# Reading a nanobody interface, one mutation at a time

The target is a bacterial DUF4258 domain-containing protein, or possibly one domain of it.

Target sequence: MWDERLVGAIVRAAREDLQQQKWARDFADKLKERGITISLLNRAIIDADAIVLYRHKGRYVIGFCHERLQIIAAWSPRHPSRWVTSFRRPEVLRYLLRAEDAELLWAKG

Its site combines a hydrophobic surface (W2, helix residues L6, A9, I10 and A13, strand residues L53, Y60, I62, W75 and L105, and loop residue P77) with a basic stretch (R55, R59 and R78). The binder is a 125-residue nanobody that reaches the site mainly through its loops CDR1, CDR2 and CDR3.

Starting design: EVQLQASGGGFVQPGGSLRLSCAASGYLFRFLIVGWFRQAPGKEREFVSAITPGSKPKTYYADSVKGRFTISRDNSKNTVYLQMNSLRAEDTATYYCAPVDIDDDGNIDYDSDYWGQGTQVTVSS

Structure prediction before any mutation:
């Protein structure tokens, strides 16, 4: 399990990027297509059940998982940092952790 | 901003060893794939080695260094190391480290604007 100060820093940086619209070229189109609002993303980040390090299209990203809302929101920490994708599905945490190279960074108590 | 600083280069005879360090500032380092590259005068920059983040890191090596170089990382020191053994004259170059992506086909992608100062390795008798 990772240090809580580190998790807090990750959450703050990811939220700042969301507010500043630092995202991949197709991120906004994917949100619209999938019916995911910025308000919903903020709830998923602030009230996430778990945070997972996993691999997405060749890079490691940080996934914020909200089980009740069935949302995964993925943020790339690589410079420049940016939001890369979000989608909905059942059992979001179990889904991400199925990969052997995925790693749980934090989970709500 | 993540800043990566390469160090540990020097002058060494053929067959000798050196350990390079890639030190990072900032907390994002432990989430990045870090790669080593080298460039000799008049030659194109070439990939040397890379290491993934996490508790079970994967390692990658260029064919020219496989079996002689070993990459590792120490997240407590925010540092990636390149242990270079059995050095040869053709290993003479400036060595750089940078964050990279590695796709499913093994292609290496990096930000060419990221390069800081490298560390010189000179192998000569």
């Amino acid at each position: 399990m990772w240090d809580e100060r580190l998790v807090g820093a990750i959450v703050r940086a990811a939220r700042e990027d969301l507010q500043q619209q630092k995202w991949a070229r197709d991120f906004a189109d994917k949100l619209k297509e999938r019916g995911i609002t910025i308000s919903l993303l903020n709830r998923a980040i602030i009230d996430a059940d778990a945070i997972v390090l996993y691999r997405h299209k060749g890079r490691y990203v940080i996934g914020f998982c909200h089980e009740r809302l069935q949302i995964i929101a993925a943020w790339s920490p690589r410079h420049p940092s940016r939001w890369v994708t979000s989608f909905r599905r059942p059992e979001v945490l179990r889904y991400l952790l199925r990969a052997e190279d995925a790693e749980l960074l934090w989970a709500k108590g | 901003e993540v800043q990566l600083q390469a160090s540990g280069g020097g002058f060494v005879q053929p067959g000798g060893s050196l350990r390079l360090s890639c030190a990072a500032s900032g907390y994002l380092f432990r989430f990045l794939i870090v790669g080593w590259f080298r460039q000799a005068p008049g030659k194109e920059r070439e990939f040397v080695s890379a290491i993934t983040p996490g508790s079970k890191p994967k390692t990658y090596y260029a064919d020219s260094v496989k079996g002689r170089f070993t990459i590792s990382r120490d997240n407590s020191k925010n540092t990636v190391y390149l242990q270079m053994n059995s050095l040869r004259a053709e290993d003479t170059a400036t060595y750089y480290c940078a964050p990279v992506d590695i796709d499913d086909d093994g292609n290496i992608d990096y930000d060419s604007d990221y390069w800081g100062q490298g560390t010189q390795v000179t192998v000569s008798s």

Numbering is sequential along each chain. Every step mutates the best binder so far, the incumbent, and is compared with it. All structures and outcomes here come from computational prediction, and real binding may differ.

## Step 1: D101E

Q: Does D101E, in CDR3, raise predicted binding?

A: It doesn't; it lowers it. The binder's aspartate lies against target G58 and R59 and forms salt bridges with R59 and R78. Glutamate keeps only the R78 bridge and leaves G58. The charge is unchanged, so the shorter side chain probably fits better between the arginines.

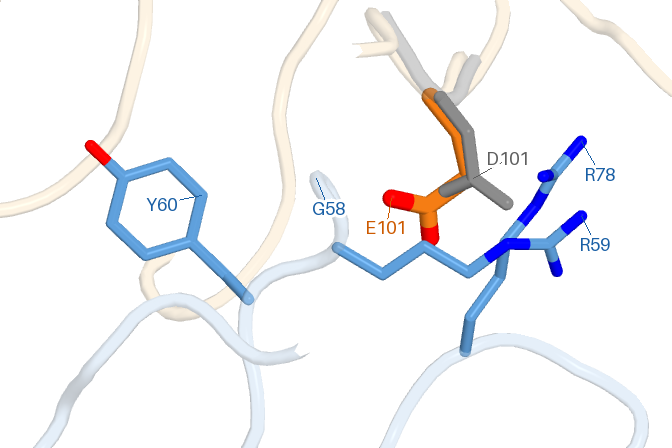
D101E beside target G58, R59 and R78, with the old side chain gray, the new one orange and target residues blue. Here and below, any dashes link polar atoms that lie close in one sampled model; the discussion ignores those that don't recur across predictions.

## Step 2: T52R and D109Y

Q: Would swapping the incumbent for the T52R, D109Y variant improve our hit?

A: No, a setback is predicted. In CDR2, T52 rests on target Y60. Arginine keeps that contact and forms a salt bridge with the target's D101, but brings positive charge close to target R55. In CDR3, D109 only grazes target R78, and tyrosine finds no lasting partner. Repulsion may contribute, though the two mutations cannot be separated.

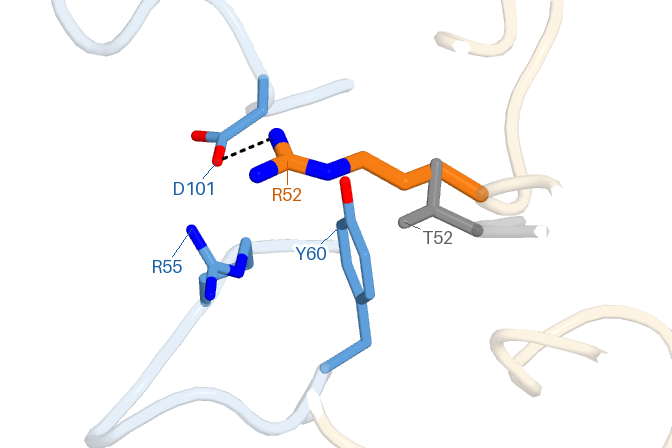
T52R with target R55, Y60 and D101.

## Step 3: L28F and S112D

Q: Are L28F and S112D tolerated without loss of affinity?

A: Yes, and predicted affinity even improves. In CDR1, L28 touches target W75 and P77. Phenylalanine keeps both and extends to A9, I10 and A13, while the binder's Y27 gives up I10. Binder V100 and D103 also gain backbone hydrogen bonds to target R78 and R55, respectively.

Position 112, in CDR3, has no stable target contact either way. Fuller hydrophobic coverage by the ring is a plausible explanation, but it is not tested alone. Both mutations enter the incumbent.

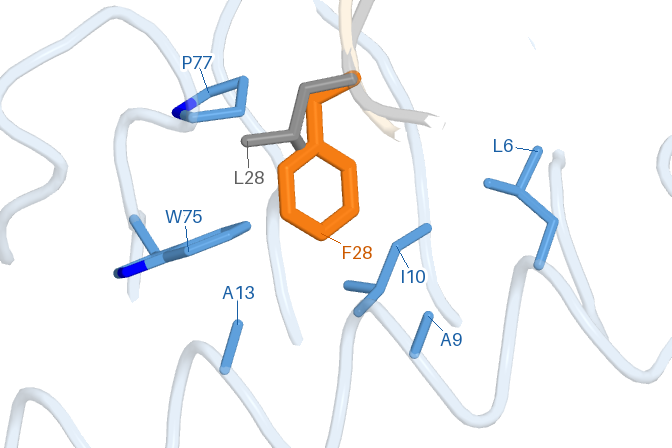
L28F among target A9, I10, A13, W75 and P77.

## Step 4: G54K

Q: Would the G54K variant be a stronger or a weaker candidate?

A: Weaker, the prediction suggests. This CDR2 glycine just brushes target L53 and E103. Lysine reaches the target's Y60 and D101 and hydrogen-bonds to its E100 backbone. These added contacts do not explain the loss; perhaps the loop needs glycine's small size or backbone freedom.

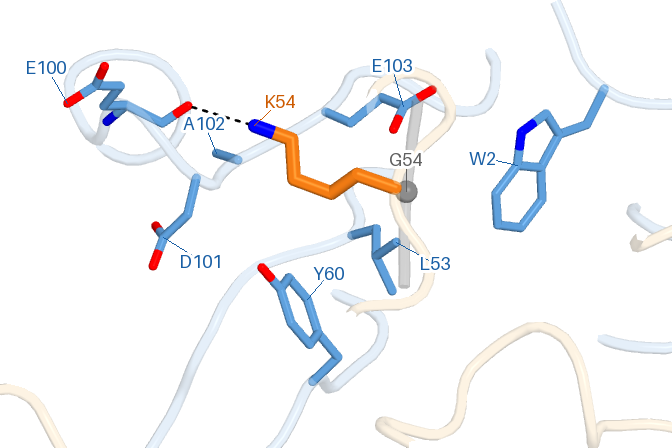
G54K with target L53, Y60, E100, D101 and E103.

## Step 5: D103T

Q: Does D103T raise predicted binding?

A: It doesn't; binding is about flat. This CDR3 residue hydrogen-bonds to target R55 through its backbone, which threonine does equally well. The incumbent keeps D103.

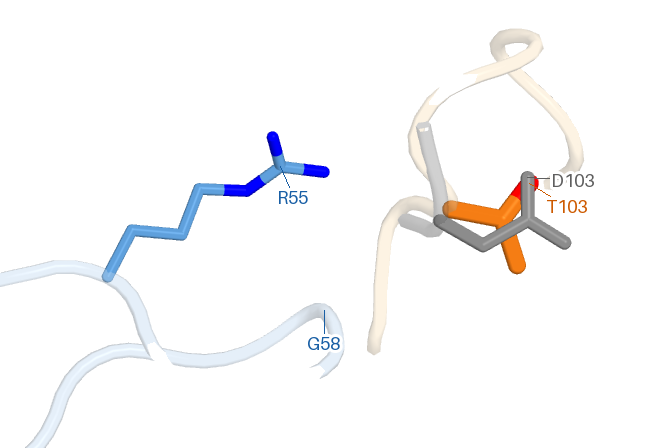
D103T near target R55 and G58.

## Step 6: I33P and P53M

Q: Would trading the incumbent for the I33P, P53M variant improve our hit?

A: No, the prediction is a severe setback. I33 in CDR1 and P53 in CDR2 both lean on target Y60, and the variant cannot be placed reliably on the target. Proline restricts the backbone, so adding one and removing another could reshape both loops.

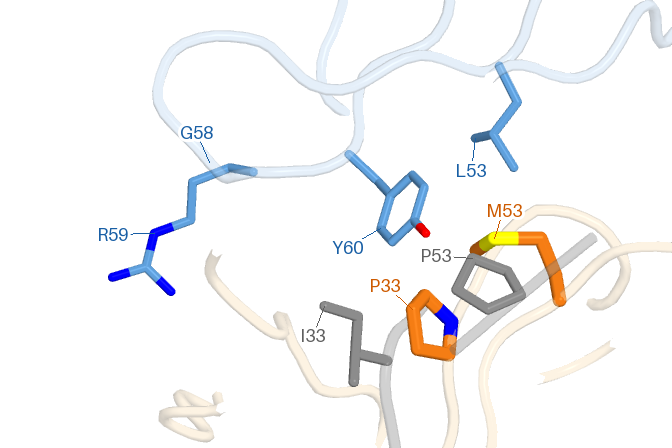
I33P and P53M with target L53, G58, R59 and Y60.

## Step 7: L32Q and P53W

Q: Are L32Q and P53W tolerated without loss of affinity?

A: No, much predicted affinity is lost. In CDR1, glutamine lies against target R78 as leucine did. Tryptophan at 53 keeps target Y60, adds a backbone hydrogen bond to it and reaches W2 and L53. However, binder R30 and F31 lose target W2, and binder T52 loses Y60. The bulky ring may displace its neighbors, though L32Q could share the blame.

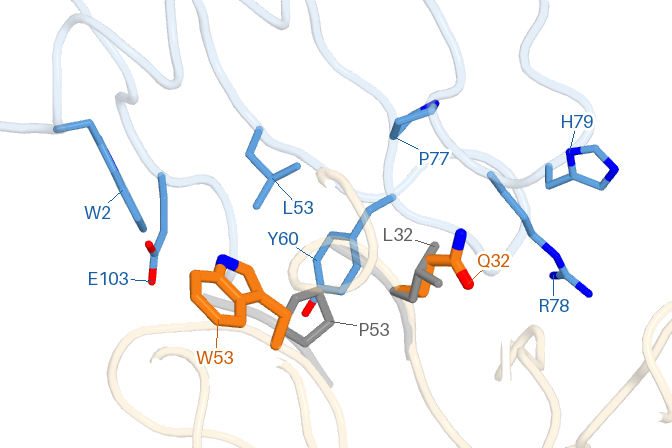
L32Q and P53W with target W2, L53, Y60 and R78.

## Step 8: D111E

Q: Would the D111E variant be a stronger or a weaker candidate?

A: Neither; it is modelled as roughly equivalent. Both acids sit at the fringe of target R78, so extra length at this CDR3 position seems to matter little. D111 stays.

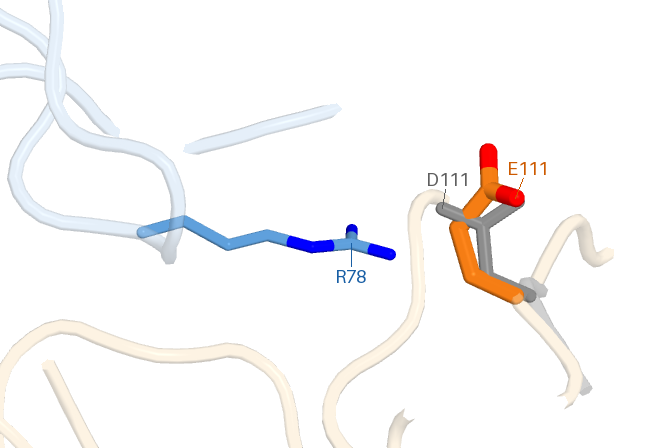
D111E near target R78.

## Step 9: F28L and R30Y

Q: Do F28L and R30Y together raise predicted binding?

A: They don't; they lower it. Leucine at 28 holds only target P77, giving up A9, I10, A13 and W75, although binder Y27 regains I10. Tyrosine at 30, also in CDR1, meets target W2 and L6 as arginine did. Binder F31 loses target L6, and the backbone hydrogen bonds gained in step 3 disappear. Removing the ring at 28 is the likelier cause, but it is not isolated.

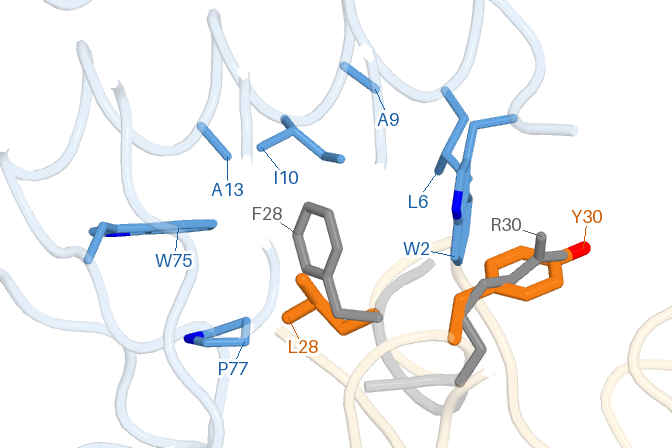
F28L and R30Y with target W2, L6, A9, I10, A13, W75 and P77.

## Step 10: F28K and Y114N

Q: Would replacing the incumbent with the F28K, Y114N variant improve our hit?

A: No, this is a predicted setback. Lysine touches target P77 and hydrogen-bonds to its backbone, but abandons the rest of phenylalanine's hydrophobic patch, a poor setting for a charge. Again binder Y27 recovers target I10 and F31 loses L6. At the end of CDR3, asparagine only skims target H79, where tyrosine rested. Either mutation could be costly.

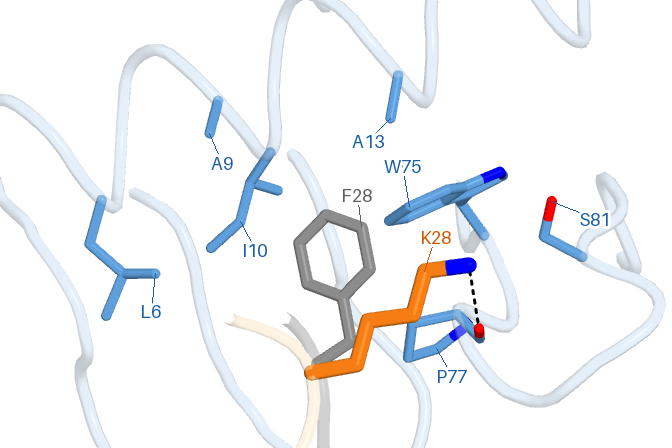
F28K with target A9, I10, A13, W75 and P77.

## Step 11: F31I and G54M

Q: Are F31I and G54M tolerated without loss of affinity?

A: No, predicted affinity falls. F31, in CDR1, nestles among target W2, L6, I10, L53, I62, P77 and L105, and the smaller isoleucine misses L6 and L105. Methionine at 54 spreads across the target's L53, Y60, D101, A102 and E103.

Binder R30 gains a salt bridge to target D3, but CDR3 loses its hold on target G58 and the backbone hydrogen bond from V100 to R78. An underfilled hydrophobic patch and the loss of glycine are both plausible causes.

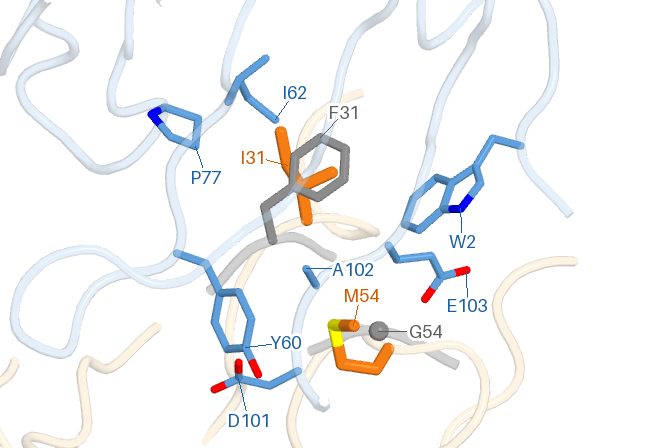
F31I and G54M with target W2, Y60, I62, P77, D101 and E103.

## Step 12: R30Q

Q: Would the R30Q variant be a stronger or a weaker candidate?

A: Neither; the two seem equivalent in the prediction. Glutamine lies against target W2 and L6 just as arginine does, suggesting that these contacts need no positive charge. The incumbent stands.

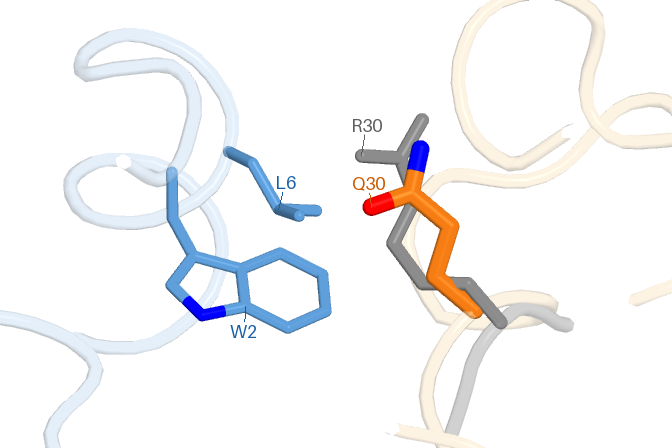
R30Q beside target W2 and L6.

## Step 13: I33A

Q: Does I33A raise predicted binding?

A: It does. Isoleucine and alanine both touch target Y60, so the contacts alone do not explain the gain. A methyl group may let the loop settle more comfortably than a branched side chain does. A33 joins the incumbent.

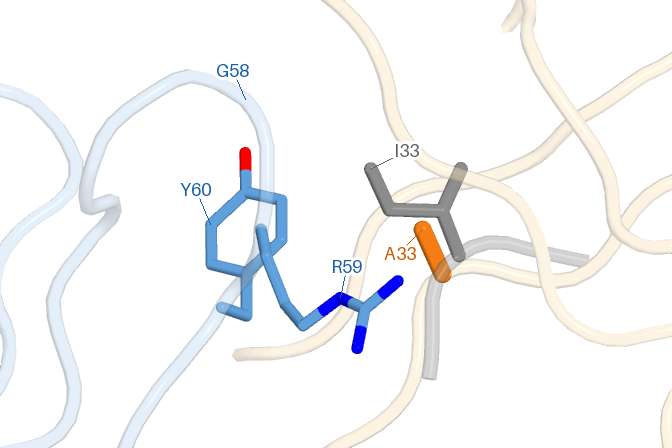
I33A near target G58, R59 and Y60.

## Step 14: F31E and P53M

Q: Would swapping the incumbent for the F31E, P53M variant improve our hit?

A: No, a large setback is predicted, with no trustworthy binding arrangement. In the incumbent, F31 meets target L6, I10, L53, I62 and L105, while P53 meets L53 and Y60. Burying a carboxylate among those hydrocarbon side chains should be expensive. Yet P53M also features in step 6, so we cannot blame glutamate alone.

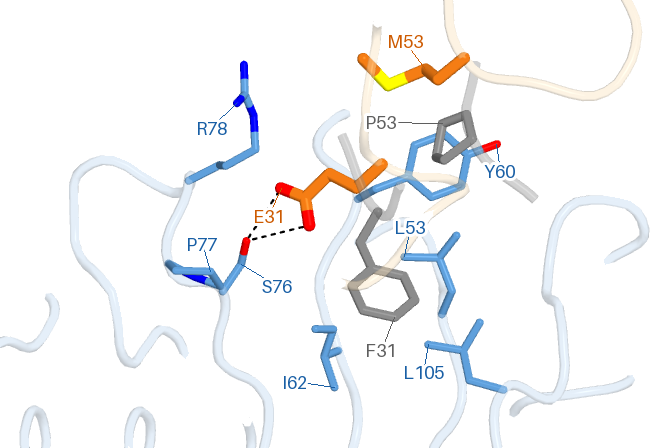
F31E and P53M with target L53, Y60, I62 and L105.

## Step 15: P99L and Y110Q

Q: Are the CDR3 mutations P99L and Y110Q tolerated without loss of affinity?

A: Yes, with predicted affinity about unchanged. Leucine takes over proline's contact with target R78, while glutamine loses tyrosine's marginal one. Binder D111 gains a salt bridge to R78 and F28 reaches target L6, without a net benefit. Neither mutation is kept.

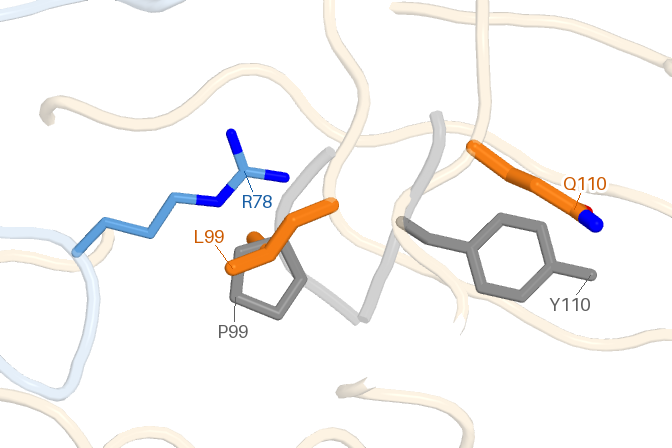
P99L and Y110Q around target R78.

## Step 16: R30K

Q: Would the R30K variant be a stronger or a weaker candidate?

A: Neither; it is computed to be about equal. Arginine now touches target L6, and lysine touches W2 instead. One hydrophobic neighbor replaces another, and the incumbent is unchanged.

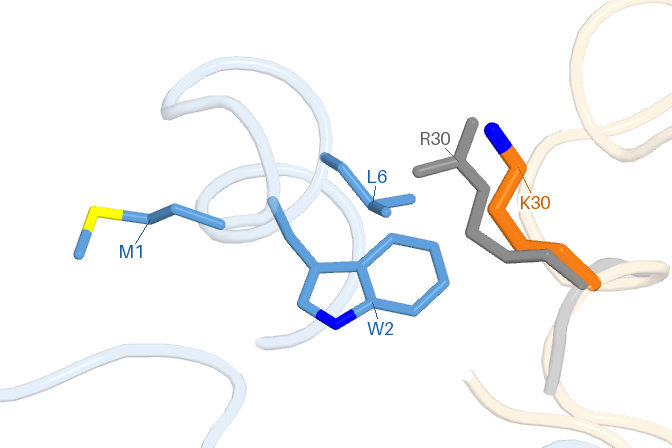
R30K with target M1, W2 and L6.

## Step 17: R30I and L32D

Q: Do R30I and L32D together raise predicted binding?

A: They do. Isoleucine keeps the contact with target L6, now with a wholly nonpolar side chain. L32 lies against target P77 and R78; aspartate gives up P77 but forms a salt bridge with R78. Binder Y114 also gains R78, while Y27 loses target A9. The new charge pair is an attractive explanation, though neither mutation is tested alone. Both pass into the incumbent.

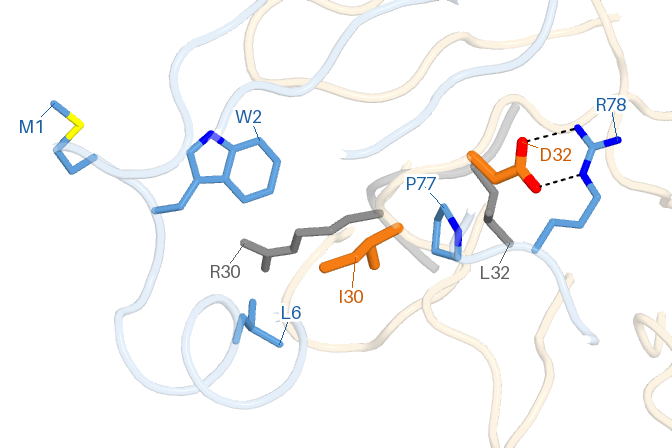
R30I and L32D with target W2, L6, P77 and R78.

## Step 18: Y114R

Q: Would exchanging the incumbent for the Y114R variant improve our hit?

A: No, the predicted change is lateral. Tyrosine rests against target R78 and H79 and hydrogen-bonds to the H79 backbone. Arginine keeps only the hydrogen bond, so the ring appears dispensable here. Y114 remains.

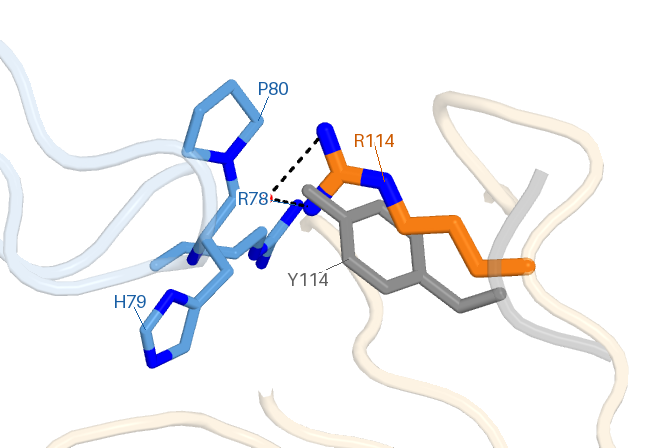
Y114R near target R78, H79 and P80.

## Step 19: D32E and D103G

Q: Are D32E and D103G tolerated without loss of affinity?

A: Yes, predicted affinity stays about level. Glutamate preserves the salt bridge to target R78, and glycine preserves the backbone hydrogen bond to target R55. Binder F28 also picks up target L6. With the main interactions intact and no clear gain, the incumbent stays.

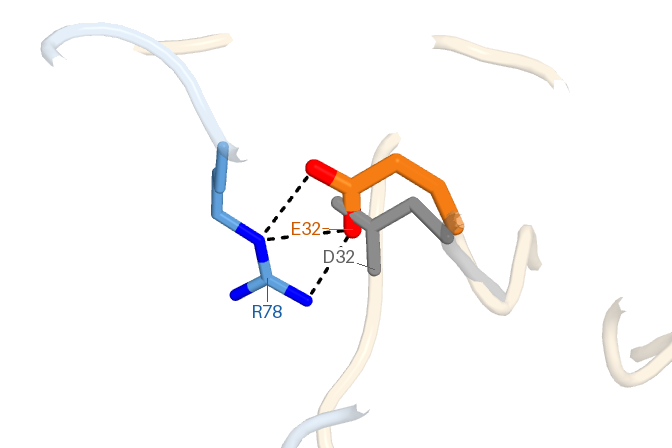
D32E beside target R78.

## The resulting design

The best design overall is the one from step 17, carrying L28F, R30I, L32D, I33A and S112D. It is predicted to bind far better than the start, and its interface is modelled with confidence.

Final design: EVQLQASGGGFVQPGGSLRLSCAASGYFFIFDAVGWFRQAPGKEREFVSAITPGSKPKTYYADSVKGRFTISRDNSKNTVYLQMNSLRAEDTATYYCAPVDIDDDGNIDYDDDYWGQGTQVTVSS

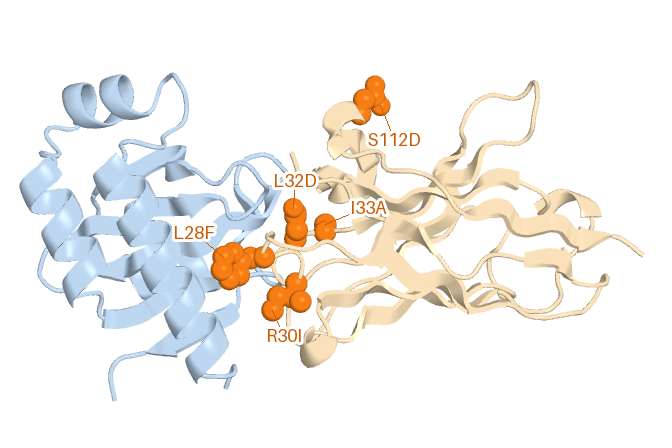
The final complex, with the target pale blue, the binder pale orange and side chains that differ from the start as orange spheres.

## What this target wants

On the hydrophobic surface, the predictions favor aromatic rings in CDR1: F28 against target A9, I10, A13 and W75, and F31 against W2, I10, L53, I62 and L105. Variants with smaller or charged residues there all fare worse, although each carries a second mutation. Binder position 30, beside target L6, is more permissive.

At the basic stretch, the predictions favor acids. Binder position 32 pairs with target R78 as either aspartate or glutamate, whereas 101 prefers aspartate, which bridges R59 and R78. Binder D104 also pairs with target R55 in the final model. The backbone of binder residues 100, 102 and 103 hydrogen-bonds to target R78, G58 and R55, and the side chain at 103 seems largely free to vary.

Around target Y60 and L53, the predictions favor compact binder residues: A33, T52, P53 and G54. Avoid long or bulky replacements here, especially at 53, where every variant lacking proline fares far worse, albeit alongside another mutation. Extra contacts in this region bring no predicted gain in the variants tried.